# Mutating a minibinder against a type 11 methyltransferase

Target, a type 11 methyltransferase from Actinomycetes (possibly a single domain): MKAAEVLRPGGRLAAFWHVFEPPPIVAENLAAVYRRLIPGFPPRESGPRKPALDGYRPLLARAAGGIREAGAFGESEEWRFGWQRFYTRDEWLDQMPTSGILTRLPPDALSEVLAEAGAAIDGIGGGFTMAYVTVVVTAARL

Starting minibinder, 63 residues: SIEIKDPKDKKGKPDVVLKAPKNPILNPKIIKKILKKLAEMSGAKQAVLVYNNDVYRYELEED

Co-folded model of the target and the binder:
């Protein structure tokens, strides 16, 4: 997008992303399903579970870098906004097919992942509260 | 879907452009917080929200 062409000087560009931070037990149980069923999913790492935001750092860096390379903006800033949402099993499963890692699965493989993820959520109580951090990258047009 | 209020004067470039991710999960309260902070920093009266390659233009109300 050519933001500098549509935005007045002194105006402000921003983009945002929602970083998902599930409860640790939810994260581990769903990752185990993915490791079994999704080809190429990374193996379980030793040591403490890493924060989900760590996985977004390359994307955030590319966004900040793109603003810098455009040459029409001041220094970028990063903002964070925390919030939560409760999901029932079915609510979470309904949104899962829109996930990038799942969008390329054949229908049979997707169905198996959903069934196993549903079983995992049932095993921890049938629902969970997802913590989100909305991360904003923003800069002023010069 | 995000509600839009078109500006009366369509010839001005926007003060704020906010790009949403392709993620279908939207929290209107968080989006409003972001827009309010952006407006405070730039003195904005107009914003454009970009979502799923659609462009939504609206006027930021003063209080």
């Amino acid at each position: 997008m050519k933001a500098a062409e549509v935005l007045r000087p002194g105006g402000r560009l921003a983009a945002f992303w929602h970083v998902f931070e599930p409860p640790p037990i939810v994260a581990e149980n769903l990752a185990a399903v993915y490791r079994r069923l999704i080809p190429g999913f990374p193996p379980r790492e030793s040591g403490p579970r890493k924060p989900a935001l760590d996985g977004y750092r390359p994307l955030l860096a590319r966004a900040a870098g793109g603003i810098r390379e455009a040459g029409a903006f001041g220094e970028s800033e990063e903002w964070r906004f925390g919030w939560q949402r409760f999901y029932t099993r079915d609510e979470w499963l309904d949104q899962m097919p829109t996930s990038g890692i799942l969008t390329r699965l054949p229908p049979d493989a997707l169905s198996e992942v959903l069934a196993e993820a549903g079983a995992a959520i049932d095993g921890i109580g049938g629902g969970f509260t997802m913590a989100y951090v909305t991360v904003v990258v923003t800069a002023a047009r010069l | 879907s995000i509600e839009i209020k078109d500006p009366k004067d369509k010839k001005g470039k926007p003060d704020v452009v906010l790009k949403a991710p392709k993620n279908p999960i939207l929290n209107p309260k968080i989006i409003k917080k972001i827009l309010k902070k952006l407006a405070e920093m730039s003195g904005a009266k107009q914003a454009v929200l970009v979502y799923n390659n659609d462009v939504y233009r609206y006027e930021l109300e003063e209080d």

The structures and outcomes here all come from computational prediction, with no measured affinities behind them.

The site is the edge and one face of a target β-sheet. Binder strand 2 pairs with that edge through backbone hydrogen bonds to target Arg12, Ala14 and Phe16. The following binder loop passes target Trp17 and His18, and binder helix 1 lies across a largely hydrophobic face that includes target Phe16, Trp79, Phe81 and Trp83. Each variant is compared with the working design, the best so far.

## A20G, I30M and I34T

Binder Ala20, on strand 2, touches target Phe16. On helix 1, Ile30 meets target Phe81, Trp83 and Thr134, and Ile34 meets target Phe16, Phe81 and Val136.

For this binder, the three mutations are predicted to hinder binding severely. No reliable bound structure emerges. Glycine may loosen the strand while threonine brings a hydroxyl into a nonpolar patch, but their effects cannot be separated.

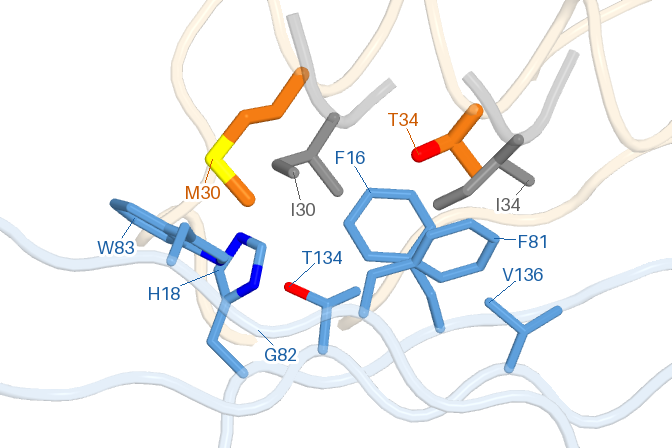
I34T and I30M, overlaid on the earlier pose near target Phe16, Phe81 and Trp83, with old side chains gray, new ones orange and target residues blue. Here and below, any dashes link polar atoms that lie close in one sampled model; some don't hold up in repeat predictions, and the text doesn't count them.

## D15F, K37E and L38V

Binder loop residue Asp15 forms a salt bridge with target Arg8. On the helix, Lys37 and Leu38 rest against target Trp79, and the leucine also reaches target Arg12 and Ala14.

Together these mutations make predicted binding much weaker, and the binder cannot be placed with confidence. Phenylalanine cannot keep the salt bridge and valine has less reach than leucine, so either may contribute.

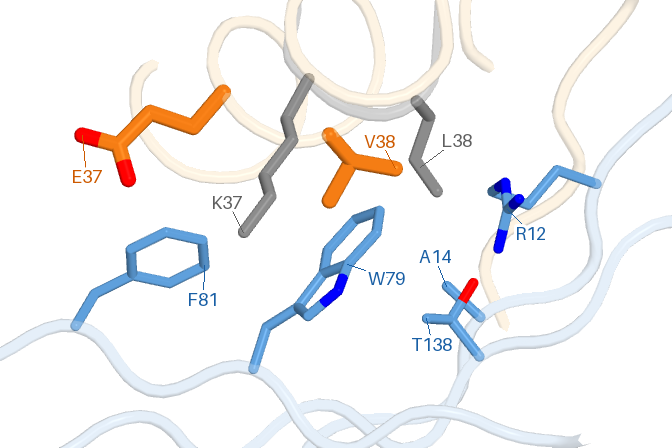
L38V and K37E beside target Arg12, Ala14, Trp79 and Phe81.

## L18Y, I30A and I31V

Binder Leu18, on strand 2, contacts target Ala14 and Phe16. Helix residue Ile31 shares that phenylalanine, while Ile30 covers target Phe81, Trp83 and Thr134.

After these mutations, the binder is expected to hold the target far more loosely than the working design does. Its position is uncertain. Trimming two isoleucines plausibly hollows out the hydrophobic contact, and tyrosine may crowd the strand.

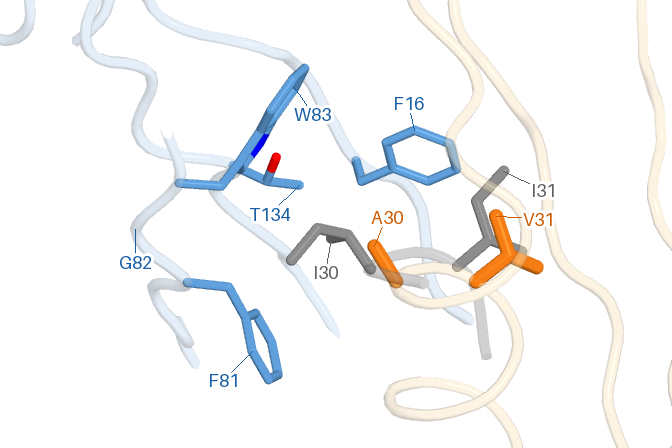
I30A and I31V, overlaid on the earlier pose near target Phe16, Phe81 and Trp83.

## L26R, N27I and I30K

In the binder loop, Leu26 only grazes target His18, and Asn27 leans on target Trp83. Binder Ile30 lies against that same tryptophan and its neighbours.

The computation has this set hindering binding greatly, with no dependable complex to inspect. One likely cost is burying a charged lysine where isoleucine covers aromatic rings.

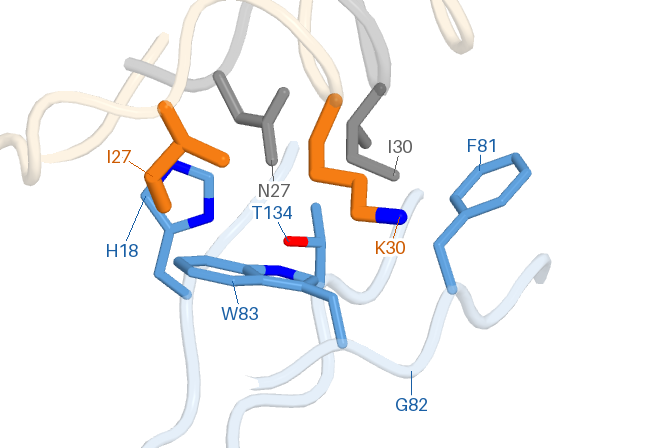
I30K and N27I with target His18, Phe81, Trp83 and Thr134.

## K36R

Binder Lys36 sits on helix 1 and makes no lasting contact with the target.

K36R makes predicted binding stronger and joins the working design. Arginine keeps the positive charge and likewise has no stable target partner, so the contacts do not explain the gain.

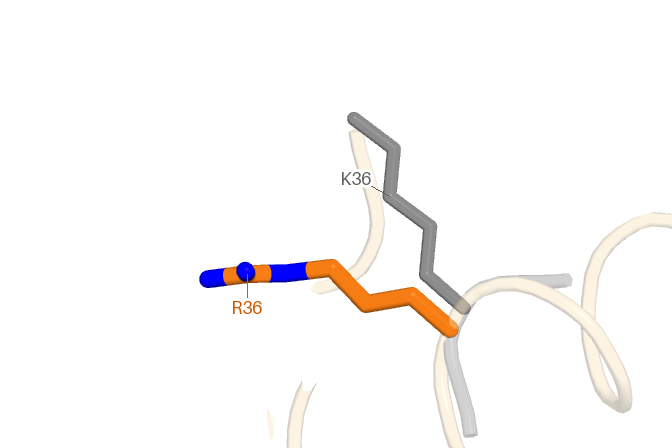
K36R, with no target residue near enough to draw.

## V17K

Binder Val17, on strand 2, nestles against target Leu7 and Leu13 while its backbone pairs with target Arg12 and Ala14.

After V17K, the modelled hold on the target is far looser than the working design's, and no trustworthy bound arrangement remains. A long, charged side chain probably cannot settle between the leucines, whereas valine is compact, nonpolar and well suited to a strand.

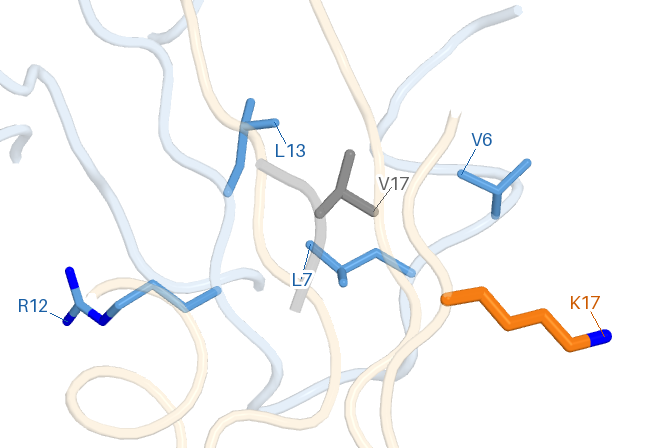
V17K, overlaid on the earlier pose near target Val6, Leu7, Arg12 and Leu13.

## L18M, K22D and K37R

Binder Leu18 touches target Ala14 and Phe16, and binder Lys37 touches target Trp79. Lys22, in the binder loop, has no consistent partner.

For this binder, the combination is predicted to hinder binding. Met18 and Arg37 keep their predecessors' contacts and Asp22 gains none, but binder Ile34 loses target Phe16. That loss or the charge reversal at position 22 could be responsible.

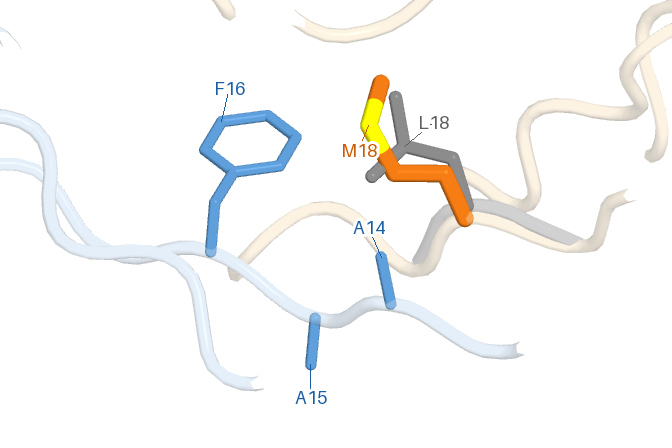
L18M beside target Ala14, Ala15 and Phe16.

## V16I, P21M and I25P

Binder Val16, on strand 2, brushes target Leu7 and Arg12. In the loop, Pro21 touches target Phe16 and Trp17, while Ile25 has no persistent contact in the working design.

These mutations make computed binding stronger, and all three are carried forward. Binder Met21 adds contact with target Ala15 and a backbone hydrogen bond to target Phe16. Proline lacks an amide hydrogen, so replacing it plausibly lets the strand pairing extend.

Binder Pro25 hydrogen-bonds through its backbone to target His18 and lies against it and target Tyr132. Binder Pro24 now meets target Phe16 and His18, while Ile16 stays marginal. The gain comes despite binder Lys19 losing target Ala15 and binder Lys13 nearing the like charge of target Arg141. No single mutation can be credited.

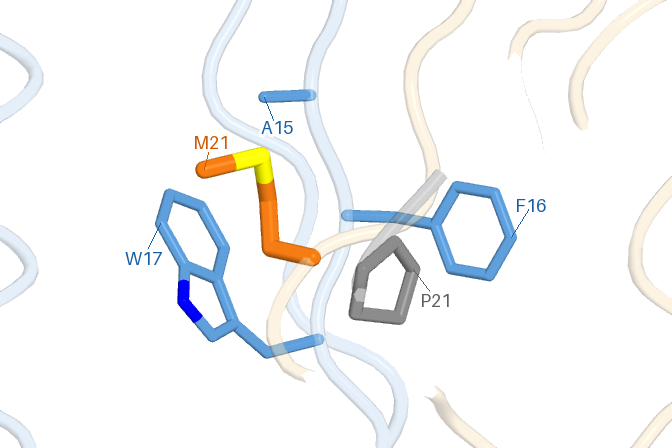
P21M beside target Ala15, Phe16 and Trp17.

## L38S

Binder Leu38 reaches from the helix to target Arg12, Ala14 and Trp79.

After L38S, the binder is predicted to grip more loosely than the working design. Ser38 only skims target Arg12 and Trp79. Elsewhere, binder Pro25 loses target Tyr132 and binder Pro14 gains target Val6. Small, polar serine probably leaves the leucine's space unfilled.

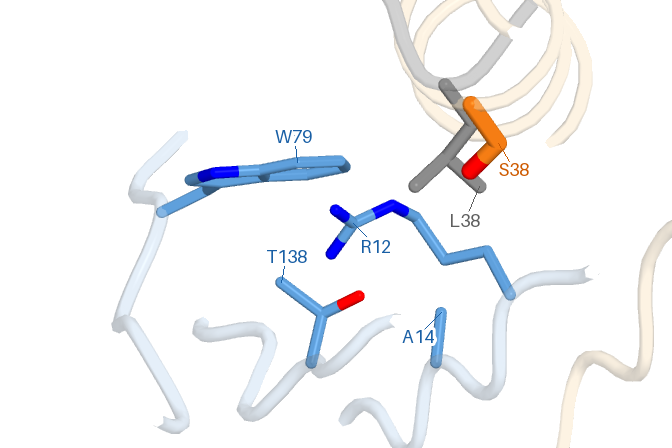
L38S with target Arg12, Ala14, Trp79 and Thr138.

## K8P, L18M and A20Q

Binder Lys8 is a loop residue without a regular target contact. On strand 2, Leu18 touches target Ala14 and Phe16, and Ala20 touches the latter.

This trio helps binding in the prediction and enters the working design. Binder Met18 and Gln20 both contact target Phe16, though the methionine gives up target Ala14, and Pro8 remains unengaged. Binder Pro24 trades target Phe16 and His18 for Gln95 and Thr98, and binder Pro25 gains target Trp83. The resettled loop may account for the improvement. L18M has now appeared in both a loss and a gain, so its own effect is unclear.

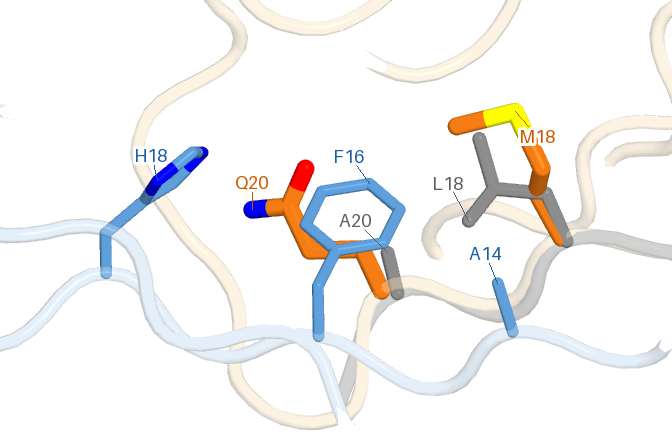
L18M and A20Q near target Ala14, Phe16 and His18.

## V17L

Binder Val17 sits against target Leu7 and Leu13, within the paired strand.

V17L makes predicted binding much weaker. Leu17 retains those contacts and the backbone bonds, and also reaches target Ala3 and Val6. Touching more need not mean fitting better: together with V17K, this suggests a snug site that prefers a small, β-branched hydrophobic residue.

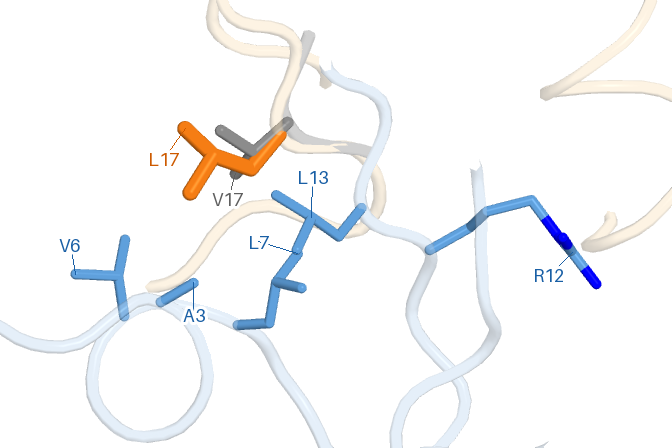
V17L among target Ala3, Val6, Leu7 and Leu13.

## Q20V, P24A and L38M

Binder Gln20 contacts target Phe16, and binder Pro24 contacts target Gln95 and Thr98. On the helix, Leu38 meets target Arg12, Ala14 and Trp79.

With these mutations, the expected hold is far looser than the working design's. Val20 and Met38 keep the same partners, but Ala24 shifts to target His18, and binder Leu26 loses a backbone hydrogen bond to target Arg85. Removing proline's rigidity may unsettle the loop, although the other mutations could share the cost.

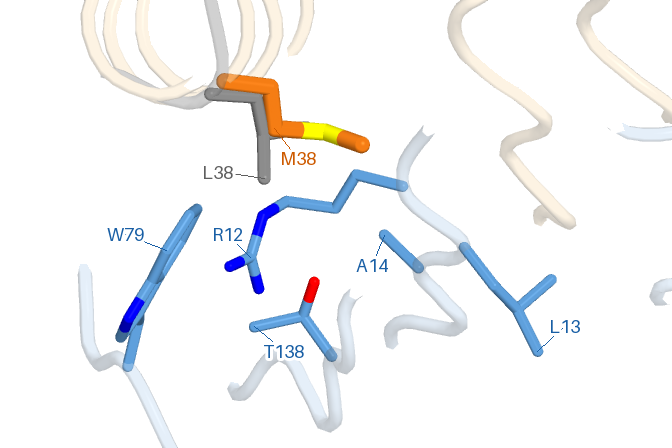
L38M beside target Arg12, Ala14 and Trp79.

## Q20L, P25G and L26F

Binder Gln20 rests on target Phe16, and Pro25 on target His18, Trp83 and Tyr132. The backbones of binder Pro25 and Leu26 bond to target His18 and Arg85, respectively.

For this binder, the set is computed to hinder binding sharply. Leu20 still touches target Phe16, but Gly25 and Phe26 disengage. Binder Lys22 also loses target Trp17, and Pro24 loses target Gln95 and Thr98. Flexible glycine in place of proline plausibly releases much of the loop.

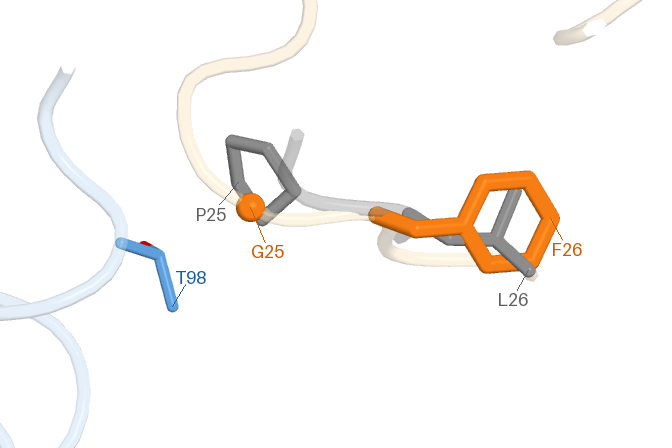
P25G and L26F near target Thr98, with the old binder overlaid on the new pose.

## K37R

Binder Lys37 lies against target Trp79.

K37R makes predicted binding about the same, and the working design keeps lysine. Arg37 touches the same ring, probably because both residues offer a long, positively charged side chain. This hints that K37R is not behind the earlier loss with L18M and K22D, though the surrounding sequence differs.

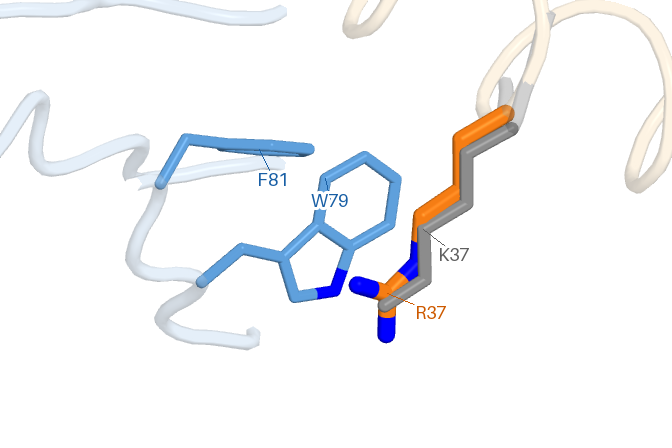
K37R beside target Trp79 and Phe81.

## Q20E, I30E and K37I

Binder Gln20 touches target Phe16. On the helix, Ile30 now contacts target Trp83 and Thr134, and Lys37 contacts target Trp79.

After these mutations, the binder is modelled as holding on far more loosely than the working design. Glu20 gains a hydrogen bond to target His18, Glu30 forms a salt bridge with target Arg85, and Ile37 moves to target Phe81. Other contacts rearrange, and binder Pro14 loses its backbone bond to target Arg8. The new polar pairs apparently cannot repay the disturbed packing.

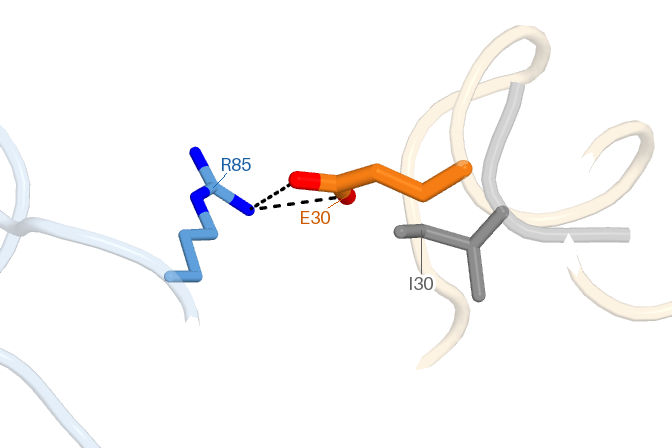
I30E and target Arg85, with the old binder overlaid on the new pose.

## P14W

Binder Pro14, in the loop before strand 2, shares a backbone hydrogen bond with target Arg8.

P14W is predicted to hinder binding. Trp14 keeps that bond and adds both packing and a backbone bond with target Val6. These contacts do not account for the loss; proline may help by holding the loop in shape.

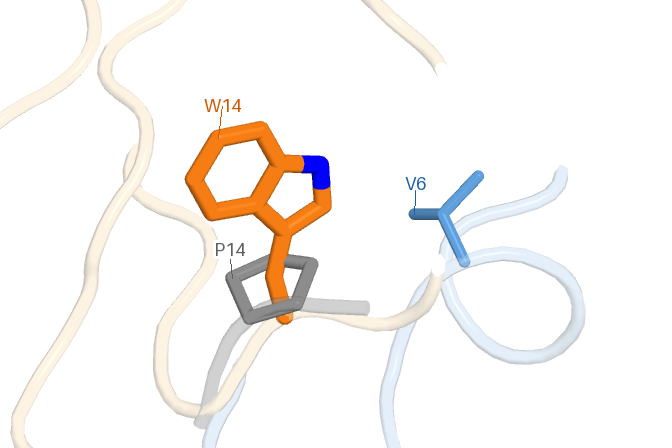
P14W beside target Val6.

## M21Q, N23P and P24S

In the binder loop, Met21 contacts target Ala15, Phe16 and Trp17. Asn23 just reaches target Thr98, and Pro24 rests on target Gln95 and Thr98.

These mutations make computed binding much weaker. Gln21 keeps the backbone bond to target Phe16 but no longer packs against it. Pro23 finds no stable partner and Ser24 moves to target His18, while binder Pro25 loses target His18 and Trp83. A more polar residue at 21 and a relocated proline probably reshape the loop.

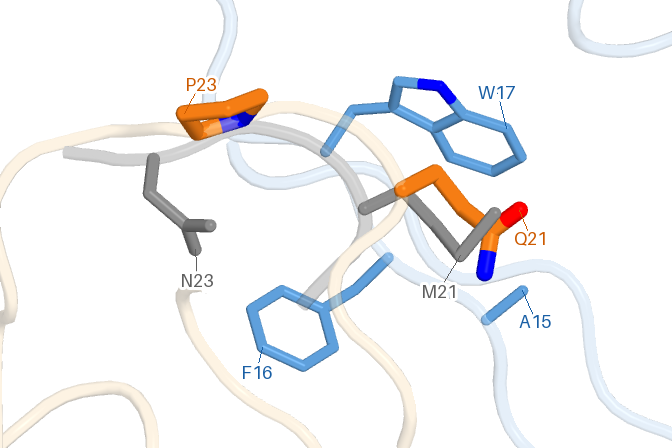
M21Q and N23P near target Ala15, Phe16 and Trp17.

## The design with K8P, V16I, L18M, A20Q, P21M, I25P and K36R

Best design overall: SIEIKDPPDKKGKPDIVMKQMKNPPLNPKIIKKILRKLAEMSGAKQAVLVYNNDVYRYELEED

It is predicted to bind far better than the starting design, and its interface is modelled with confidence.

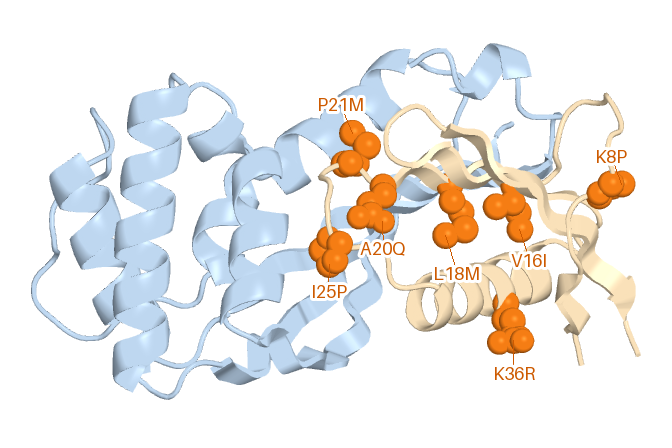
The final complex, with the target pale blue, the binder pale orange and side chains that differ from the start as orange spheres.

## What this target wants

The predictions favor a binder strand paired with target Arg12, Ala14 and Phe16, preceded by Asp15 bridging to target Arg8. Binder position 17 does best with compact valine. At position 21, the favored design has a nonpolar side chain and a backbone able to donate a hydrogen bond. Prolines at binder positions 14, 24 and 25 appear to shape the flanking loops, though only the first is tested alone.

Over the target's aromatic face, the predictions favor hydrophobic binder residues at 18, 30, 31, 34 and 38, with lysine or arginine at 37 against target Trp79. They disfavor charge or extra bulk at 17 and a small polar residue at 38. From combined mutations, they also argue against charging or shrinking position 30 and loosening the proline pair, and extra contacts alone do not ensure better predicted binding.